# Designing a minibinder against a putative Thermomonosporaceae monooxygenase

The starting design is a helical, 72-residue minibinder that lays its second and third helices against a putative monooxygenase from Thermomonosporaceae. The target sequence may be just one domain of that protein.

Target: MVRTVLKMRVREGCEGAFEDAWAEAAPKIRAHAGLLGQSLLREKDQPRTYMIMADWETVAHLEAFENSPVRQALSASLTPLREAAQKTILDDVGAREPAAPHGRNAQS

Starting binder: SEREEVERLLRELRRELERMRREFPDPDLELSFEAFERMFLRMARRGTDPRVLAEIFREYVRFIREERRRGR

This is the structural model for those sequences.
Amino acid sequence: MVRTVLKMRVREGCEGAFEDAWAEAAPKIRAHAGLLGQSLLREKDQPRTYMIMADWETVAHLEAFENSPVRQALSASLTPLREAAQKTILDDVGAREPAAPHGRNAQS
Amino acid sequence: SEREEVERLLRELRRELERMRREFPDPDLELSFEAFERMFLRMARRGTDPRVLAEIFREYVRFIREERRRGR
Repeated sequence: MVRTVLKMRVREGCEGAFEDAWAEAAPKIRAHAGLLGQSLLREKDQPRTYMIMADWETVAHLEAFENSPVRQALSASLTPLREAAQKTILDDVGAREPAAPHGRNAQS
Repeated sequence: SEREEVERLLRELRRELERMRREFPDPDLELSFEAFERMFLRMARRGTDPRVLAEIFREYVRFIREERRRGR
């Protein structure tokens, strides 16, 4: 599993358009082979700083997406709306722990 | 007025997209043209400042023409 984090500083006044562009693209990205999950996040204390996180089964799946028309169209939509971007590709070196069971059902 | 400026920008967008479609008849770019047009129209309808709209339009055109120089 590999994870991408695309951190972006969104232009003032473009936040809504940025979120809409991602929401429109997300179903098309979901159709790509090897996508395990994706999300759009915004920093709580810096409301123009956004992150797109995506988990891919393999580097090959990620590379296929990065060369796709869907990726190109997403980039074309987001680039005018942002002042800066930084992409990081991460290996998963630790398993994510599942959420605890709902407290009421624990018994008691 | 801001309304007149937005309408002028919309006309300019349509003309430029038509030019780019003829200059770059590539189905993959058509996906980008459609996505950008939808976004731009939505921003305009929501009252986005015309100066921001103009800036976004110029950045988009520059991005597309830069991508085509690199061959896709």

The binder's Met39, Met43, Ile56, Tyr60 and Phe63 cover a largely nonpolar patch around the target's Ala76, Ser77, Pro80 and Leu81. At the rim, the binder's Arg38, Arg46 and Glu55 form salt bridges with the target's Glu24, Asp20 and Arg11, respectively. All structures and binding effects here come from a prediction model, not from laboratory tests.

Each round modifies the best design so far and is compared with it.

## Round 1: serine 32 to aspartate

The binder's Ser32, in helix 2, rests against the target's Ala73. The mutation is computed to be unfavorable and is dropped. Asp32 reaches Ala73 and Ala76, but the binder's Leu31 loses the target's Pro69, and its Met43 loses Leu81. A carboxylate probably sits poorly against alanines, which cannot compensate its charge.

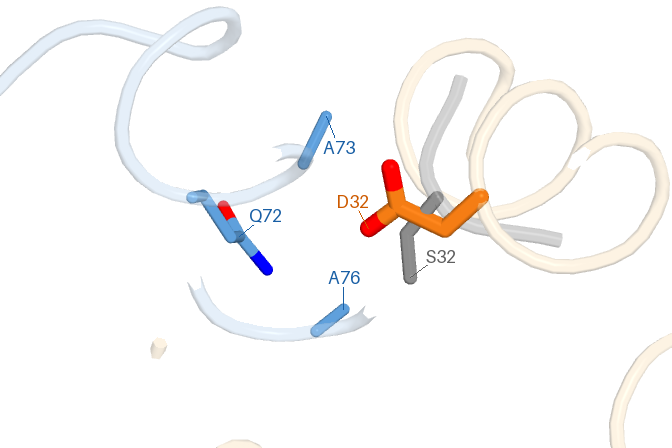
Serine 32 to aspartate near the target's Gln72, Ala73 and Ala76, with the old side chain gray, the new one orange and target residues blue. Dashes in these pictures mark polar contacts in a single prediction; a bond that most other predictions lack is treated as absent in the text.

## Round 2: phenylalanine 36 to threonine

Phe36, also in helix 2, only grazes the target's Ser77 and Pro80. With threonine, the modelled interface deteriorates sharply. Thr36 keeps a faint contact with Ser77, and a new salt bridge from the binder's Arg42 to the target's Glu24 brings no rescue. The ring may support the binder's own core, which its target contacts would not reveal.

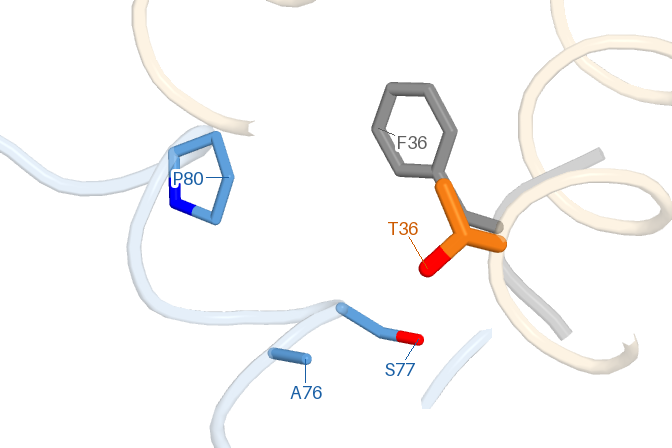
Phenylalanine 36 to threonine, with the target's Ala76, Ser77 and Pro80.

## Round 3: isoleucine 56 to leucine

From helix 3, Ile56 nestles against the target's Cys14, Pro80 and Leu81. Leucine is predicted to destabilize the complex severely. No reliable binding arrangement emerges, so there are no new contacts to interpret. Leucine branches farther from the backbone, and that shape may not fit here.

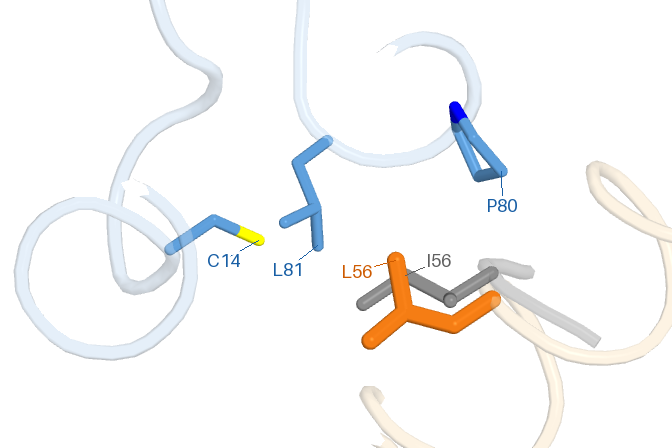
Isoleucine 56 to leucine beside the target's Cys14, Pro80 and Leu81.

## Round 4: isoleucine 56 to valine

The same isoleucine, touching Cys14, Pro80 and Leu81, is now shortened by one carbon. Valine comes out ahead in the prediction and is carried forward. It gives up Cys14 but holds Pro80 and Leu81. Since it retains isoleucine's beta branch with less bulk, it may let the helix settle more comfortably.

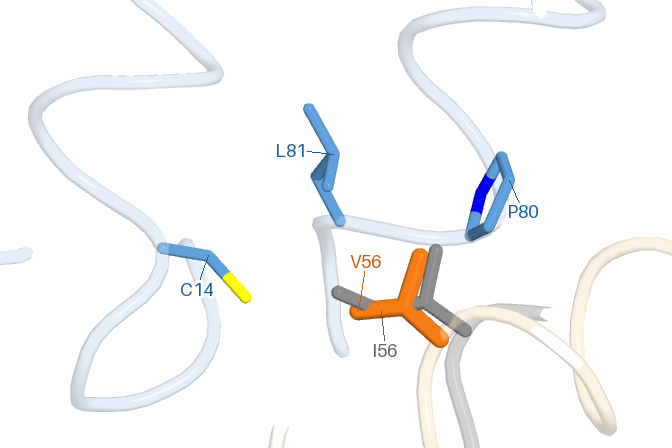
Isoleucine 56 to valine, with the target's Cys14, Pro80 and Leu81.

## Round 5: glutamate 59 to arginine

Glu59, in helix 3, lies against the target's Pro80. The modelled interface improves, and arginine joins the best design so far. Arg59 keeps Pro80, leans on the target's Arg11 and hydrogen-bonds to the backbone of the target's Arg82. That reach apparently outweighs both the nearby positive charge and the loss of the salt bridge between the binder's Glu55 and Arg11.

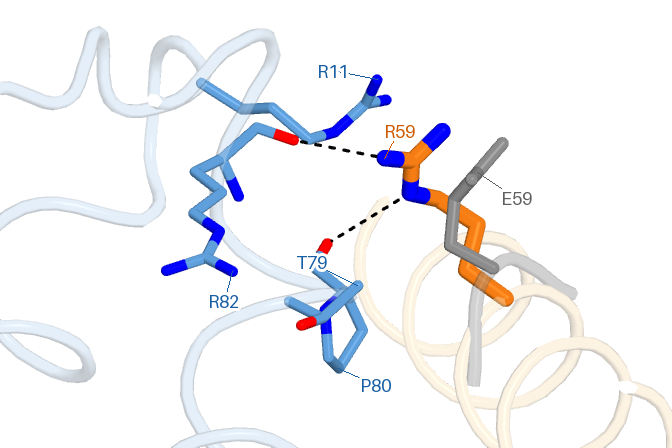
Glutamate 59 to arginine among the target's Arg11, Thr79, Pro80 and Arg82.

## Round 6: phenylalanine 63 to histidine

Farther along helix 3, Phe63 covers the target's Ser75, Ala76 and Thr79. Histidine is computed to be about neutral, so phenylalanine stays. His63 lets go of Ser75 but still meets Ala76 and Thr79, suggesting that a smaller, more polar ring can do much the same job.

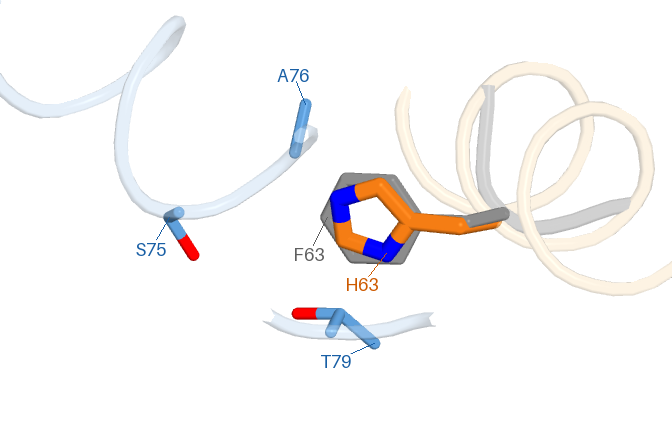
Phenylalanine 63 to histidine against the target's Ser75, Ala76 and Thr79.

## Round 7: aspartate 28 to lysine

The binder's Asp28, early in helix 2, touches the target's Pro69. Reversing its charge leaves the prediction essentially unchanged, and the mutation is not kept. Lys28 meets the same proline, so this contact seems indifferent to the sign of the charge.

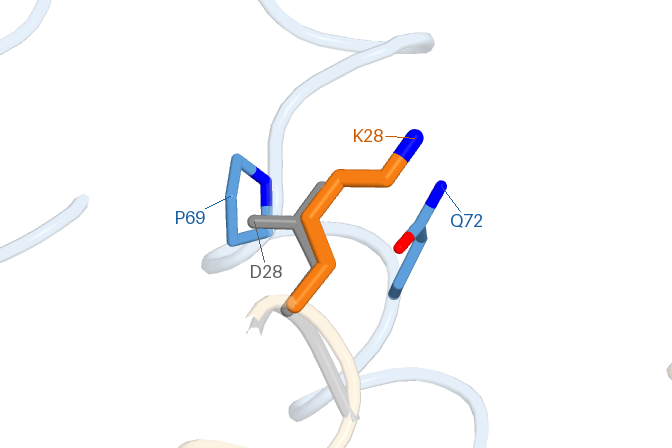
Aspartate 28 to lysine near the target's Pro69 and Gln72.

## Round 8: methionine 39 to valine

Met39 extends from helix 2 to the target's Ser77 and Leu81. The valine design falls far behind in the prediction. Val39 reaches only Leu81, and the binder's Ser32 loses Ala73, although its Arg38 and Arg46 pick up packing against the target's Glu24 and Gly16. Valine is probably too short to fill methionine's place.

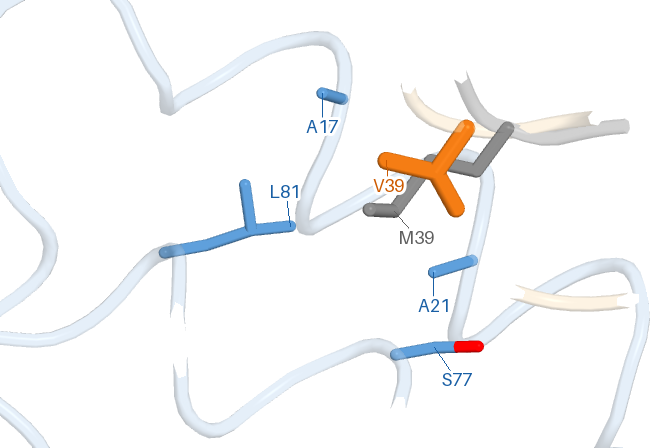
Methionine 39 to valine, with the target's Ala17, Ala21, Ser77 and Leu81.

## Round 9: phenylalanine 63 to glutamate

This mutation swaps the ring over the target's Ser75, Ala76 and Thr79 for an acid. It is predicted to destabilize the complex and is discarded. Glu63 touches only Thr79. A flexible, charged chain likely covers this uncharged surface less well than a flat ring.

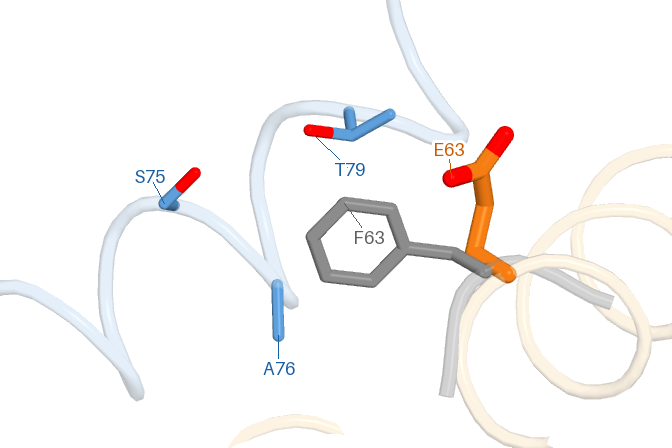
Phenylalanine 63 to glutamate beside the target's Ser75, Ala76 and Thr79.

## Round 10: methionine 39 to tryptophan

Met39, the partner of the target's Ser77 and Leu81, now becomes much bulkier. This is computed to be highly unfavorable. The binder docks differently, with Trp39 against the target's Ala64, Asn67, Ser68 and Pro69 and hydrogen-bonded to the Ala64 backbone. The original site presumably cannot accommodate the rigid indole.

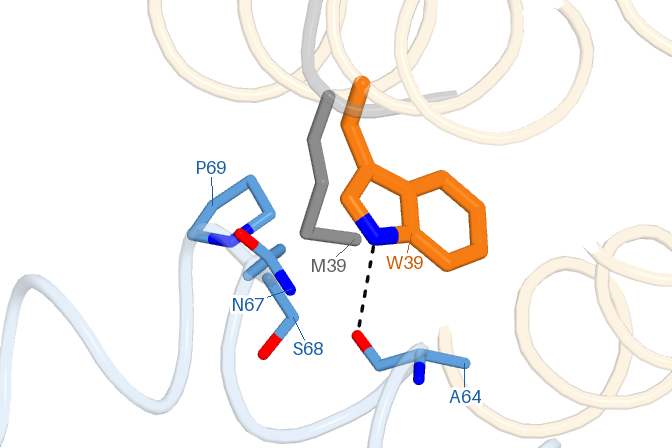
Methionine 39 to tryptophan, with the earlier binder overlaid on the new model, near the target's Ala64, Asn67, Ser68 and Pro69.

## Round 11: arginine 38 to asparagine

Arg38, in helix 2, pairs with the target's Glu24 while sitting near the target's positive Lys28. The modelled interface deteriorates, so arginine remains. Asn38 makes no persistent target contact. The salt bridge seems to be worth more than relief from the neighboring like charge.

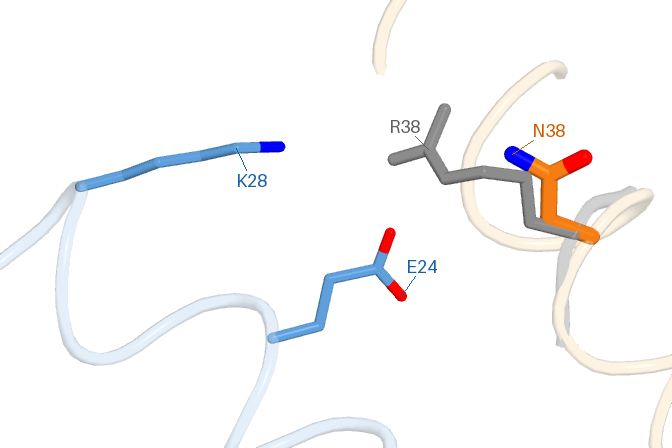
Arginine 38 to asparagine opposite the target's Glu24 and Lys28.

## Round 12: phenylalanine 63 to isoleucine

Here a branched aliphatic chain replaces the ring on the target's Ser75, Ala76 and Thr79. Isoleucine comes out behind in the prediction. It contacts Thr79 and Pro80 but leaves Ser75 and Ala76, while the binder's Val56 loses Pro80. Alongside histidine and glutamate, this suggests that a flat shape matters more than hydrophobicity alone.

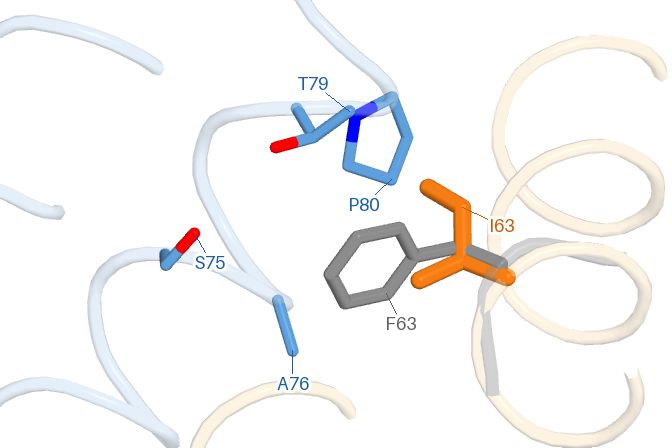
Phenylalanine 63 to isoleucine, with the target's Ser75, Ala76, Thr79 and Pro80.

## Round 13: leucine 29 to proline

Leu29, in helix 2, just brushes the target's Gln72. Proline is predicted to destabilize the complex greatly and is rejected. Pro29 has no lasting target contact, but so small a loss hardly explains the result. Proline may distort the helix, or the binder's fold may need the leucine.

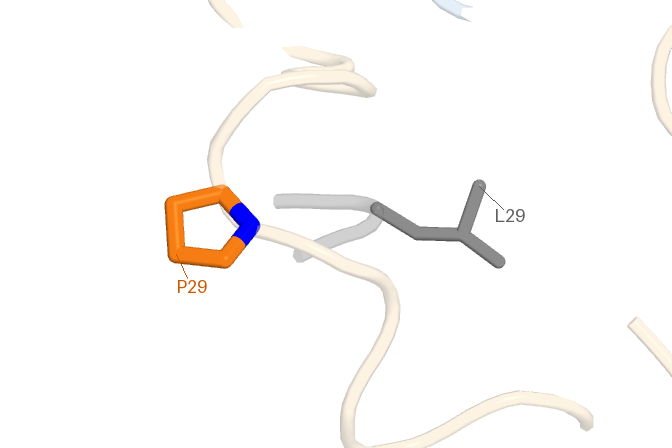
Leucine 29 to proline, with the earlier binder overlaid on the new model and no target residue close enough to draw.

## Round 14: valine 56 to methionine

Val56 sits against the target's Pro80 and Leu81. With methionine, the modelled interface deteriorates badly, and valine stays. Met56 touches Cys14 and Leu81 but misses Pro80. Like leucine, it lacks a beta branch, which supports the idea that this spot prefers compact bulk near the backbone.

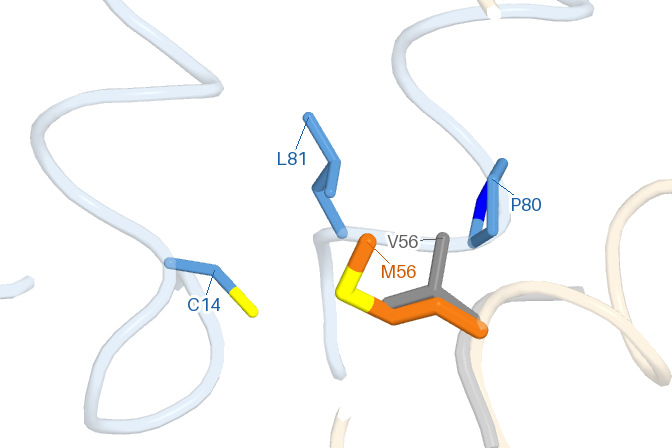
Valine 56 to methionine beside the target's Cys14, Pro80 and Leu81.

## Round 15: positions 31, 32, 42 and 55

The mutations are leucine 31 to tyrosine, serine 32 to alanine, arginine 42 to lysine and glutamate 55 to aspartate. The old residues touch the target's Pro69, Ala73, Asp20 and, faintly, Arg11, respectively. Together they come out about level in the prediction, and none is kept.

Tyr31 hydrogen-bonds to the target's Lys28 and spreads over Pro69, Val70 and Ala73. Ala32 retains Ala73, Lys42 only skims Asp20, and Asp55 forms a salt bridge with Arg11. Gains and losses may cancel, but the individual effects cannot be separated.

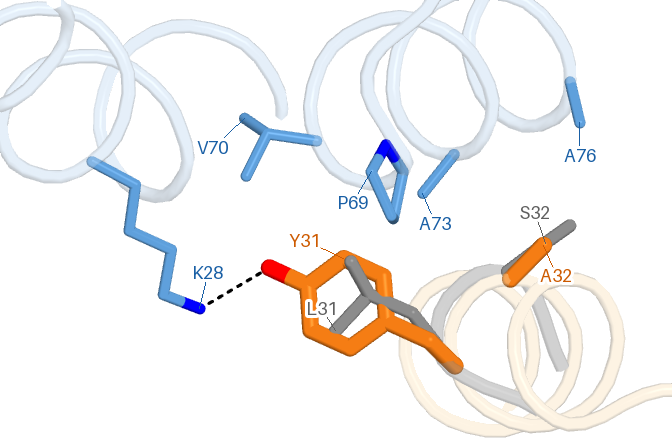
Leucine 31 to tyrosine and serine 32 to alanine, with the target's Lys28, Pro69, Val70, Ala73 and Ala76.

## Round 16: positions 46, 49, 60 and 63

This round combines arginine 46 to lysine, aspartate 49 to proline, tyrosine 60 to phenylalanine and phenylalanine 63 to histidine. Arg46 pairs with the target's Asp20, and Asp49 lies in a loop without regular target contact. Tyr60 meets Ala76 and Pro80, while Phe63 covers Ser75, Ala76 and Thr79. The set is computed to be favorable and is carried forward.

Each new residue keeps its predecessor's contacts, while the binder's Ser32 and Val56 lose packing against Ala73 and Pro80, so contacts do not explain the gain. Proline might stiffen the loop, and phenylalanine might suit its nonpolar partners. No single mutation can take the credit, and histidine alone was neutral.

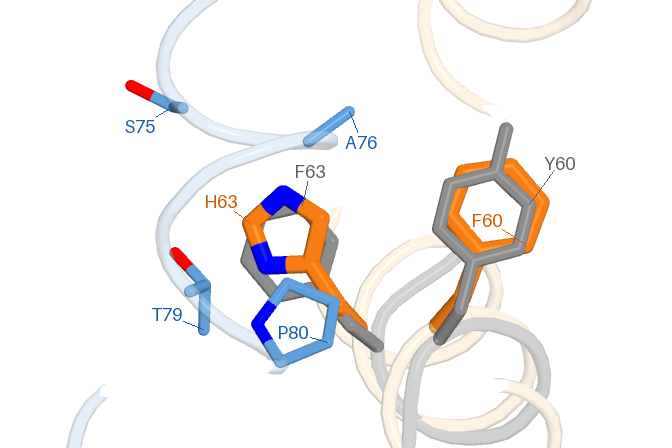
Phenylalanine 63 to histidine and tyrosine 60 to phenylalanine, with the target's Ser75, Ala76, Thr79 and Pro80.

## Round 17: aspartate 26 to asparagine

Asp26 lies in the loop before helix 2 and has no stable target contact. Removing its charge is computed to make little difference, so aspartate stays. Asn26 does not engage the target either, which probably explains the indifference.

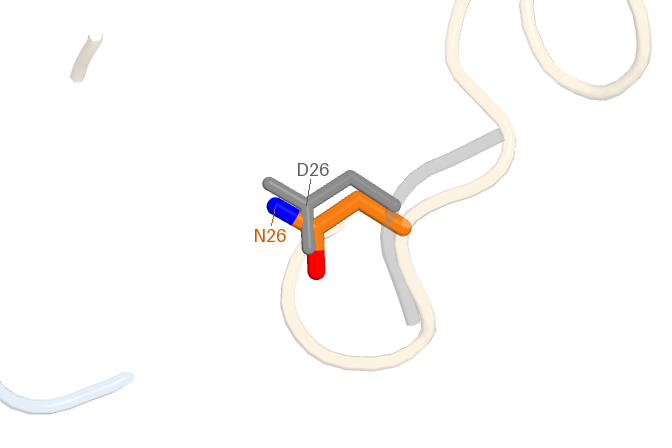
Aspartate 26 to asparagine, with no target residue near enough to show.

## What the predictions favor

The best design overall comes from round 16 and carries Lys46, Pro49, Val56, Arg59, Phe60 and His63. It comes out far ahead of the start in the prediction, with a confidently modelled interface.

Final binder: SEREEVERLLRELRRELERMRREFPDPDLELSFEAFERMFLRMARKGTPPRVLAEVFRRFVRHIREERRRGR

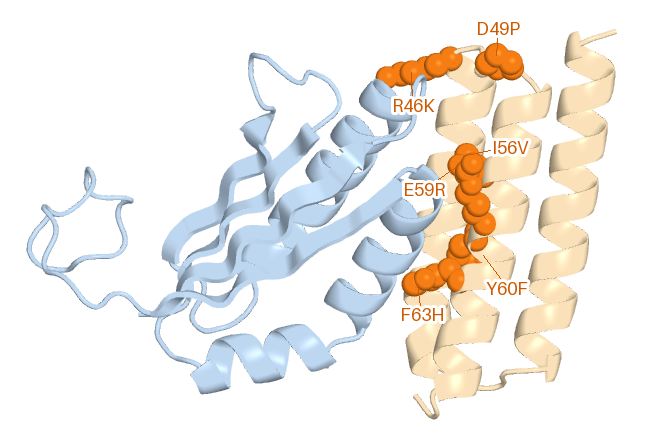
The final complex, with the target pale blue, the binder pale orange and side chains that differ from the start as orange spheres.

The predictions favor closely fitted coverage of the target's surface from Ser75 to Leu81. Around the target's Leu81, that means a long, flexible methionine at binder position 39 and a small, beta-branched valine at 56, joined by Met43, which is never varied. Binder positions 60 and 63 present flat rings to the target's Ala76 and its neighbors, and Phe36 ends up against Pro80.

At the rim, the favored design offers the binder's Arg38, Arg42 and Lys46 to the target's acidic Glu24 and Asp20. Arginine at binder position 59 reaches the target's backbone, at Pro80 in the final model. Positions 26 and 28 tolerate the charge changes tried.

The predictions argue against valine or tryptophan at binder position 39, leucine or methionine at 56, and losing the ring at 36 or 63. They also disfavor aspartate at 32, giving up the salt bridge at 38, and proline at helical position 29.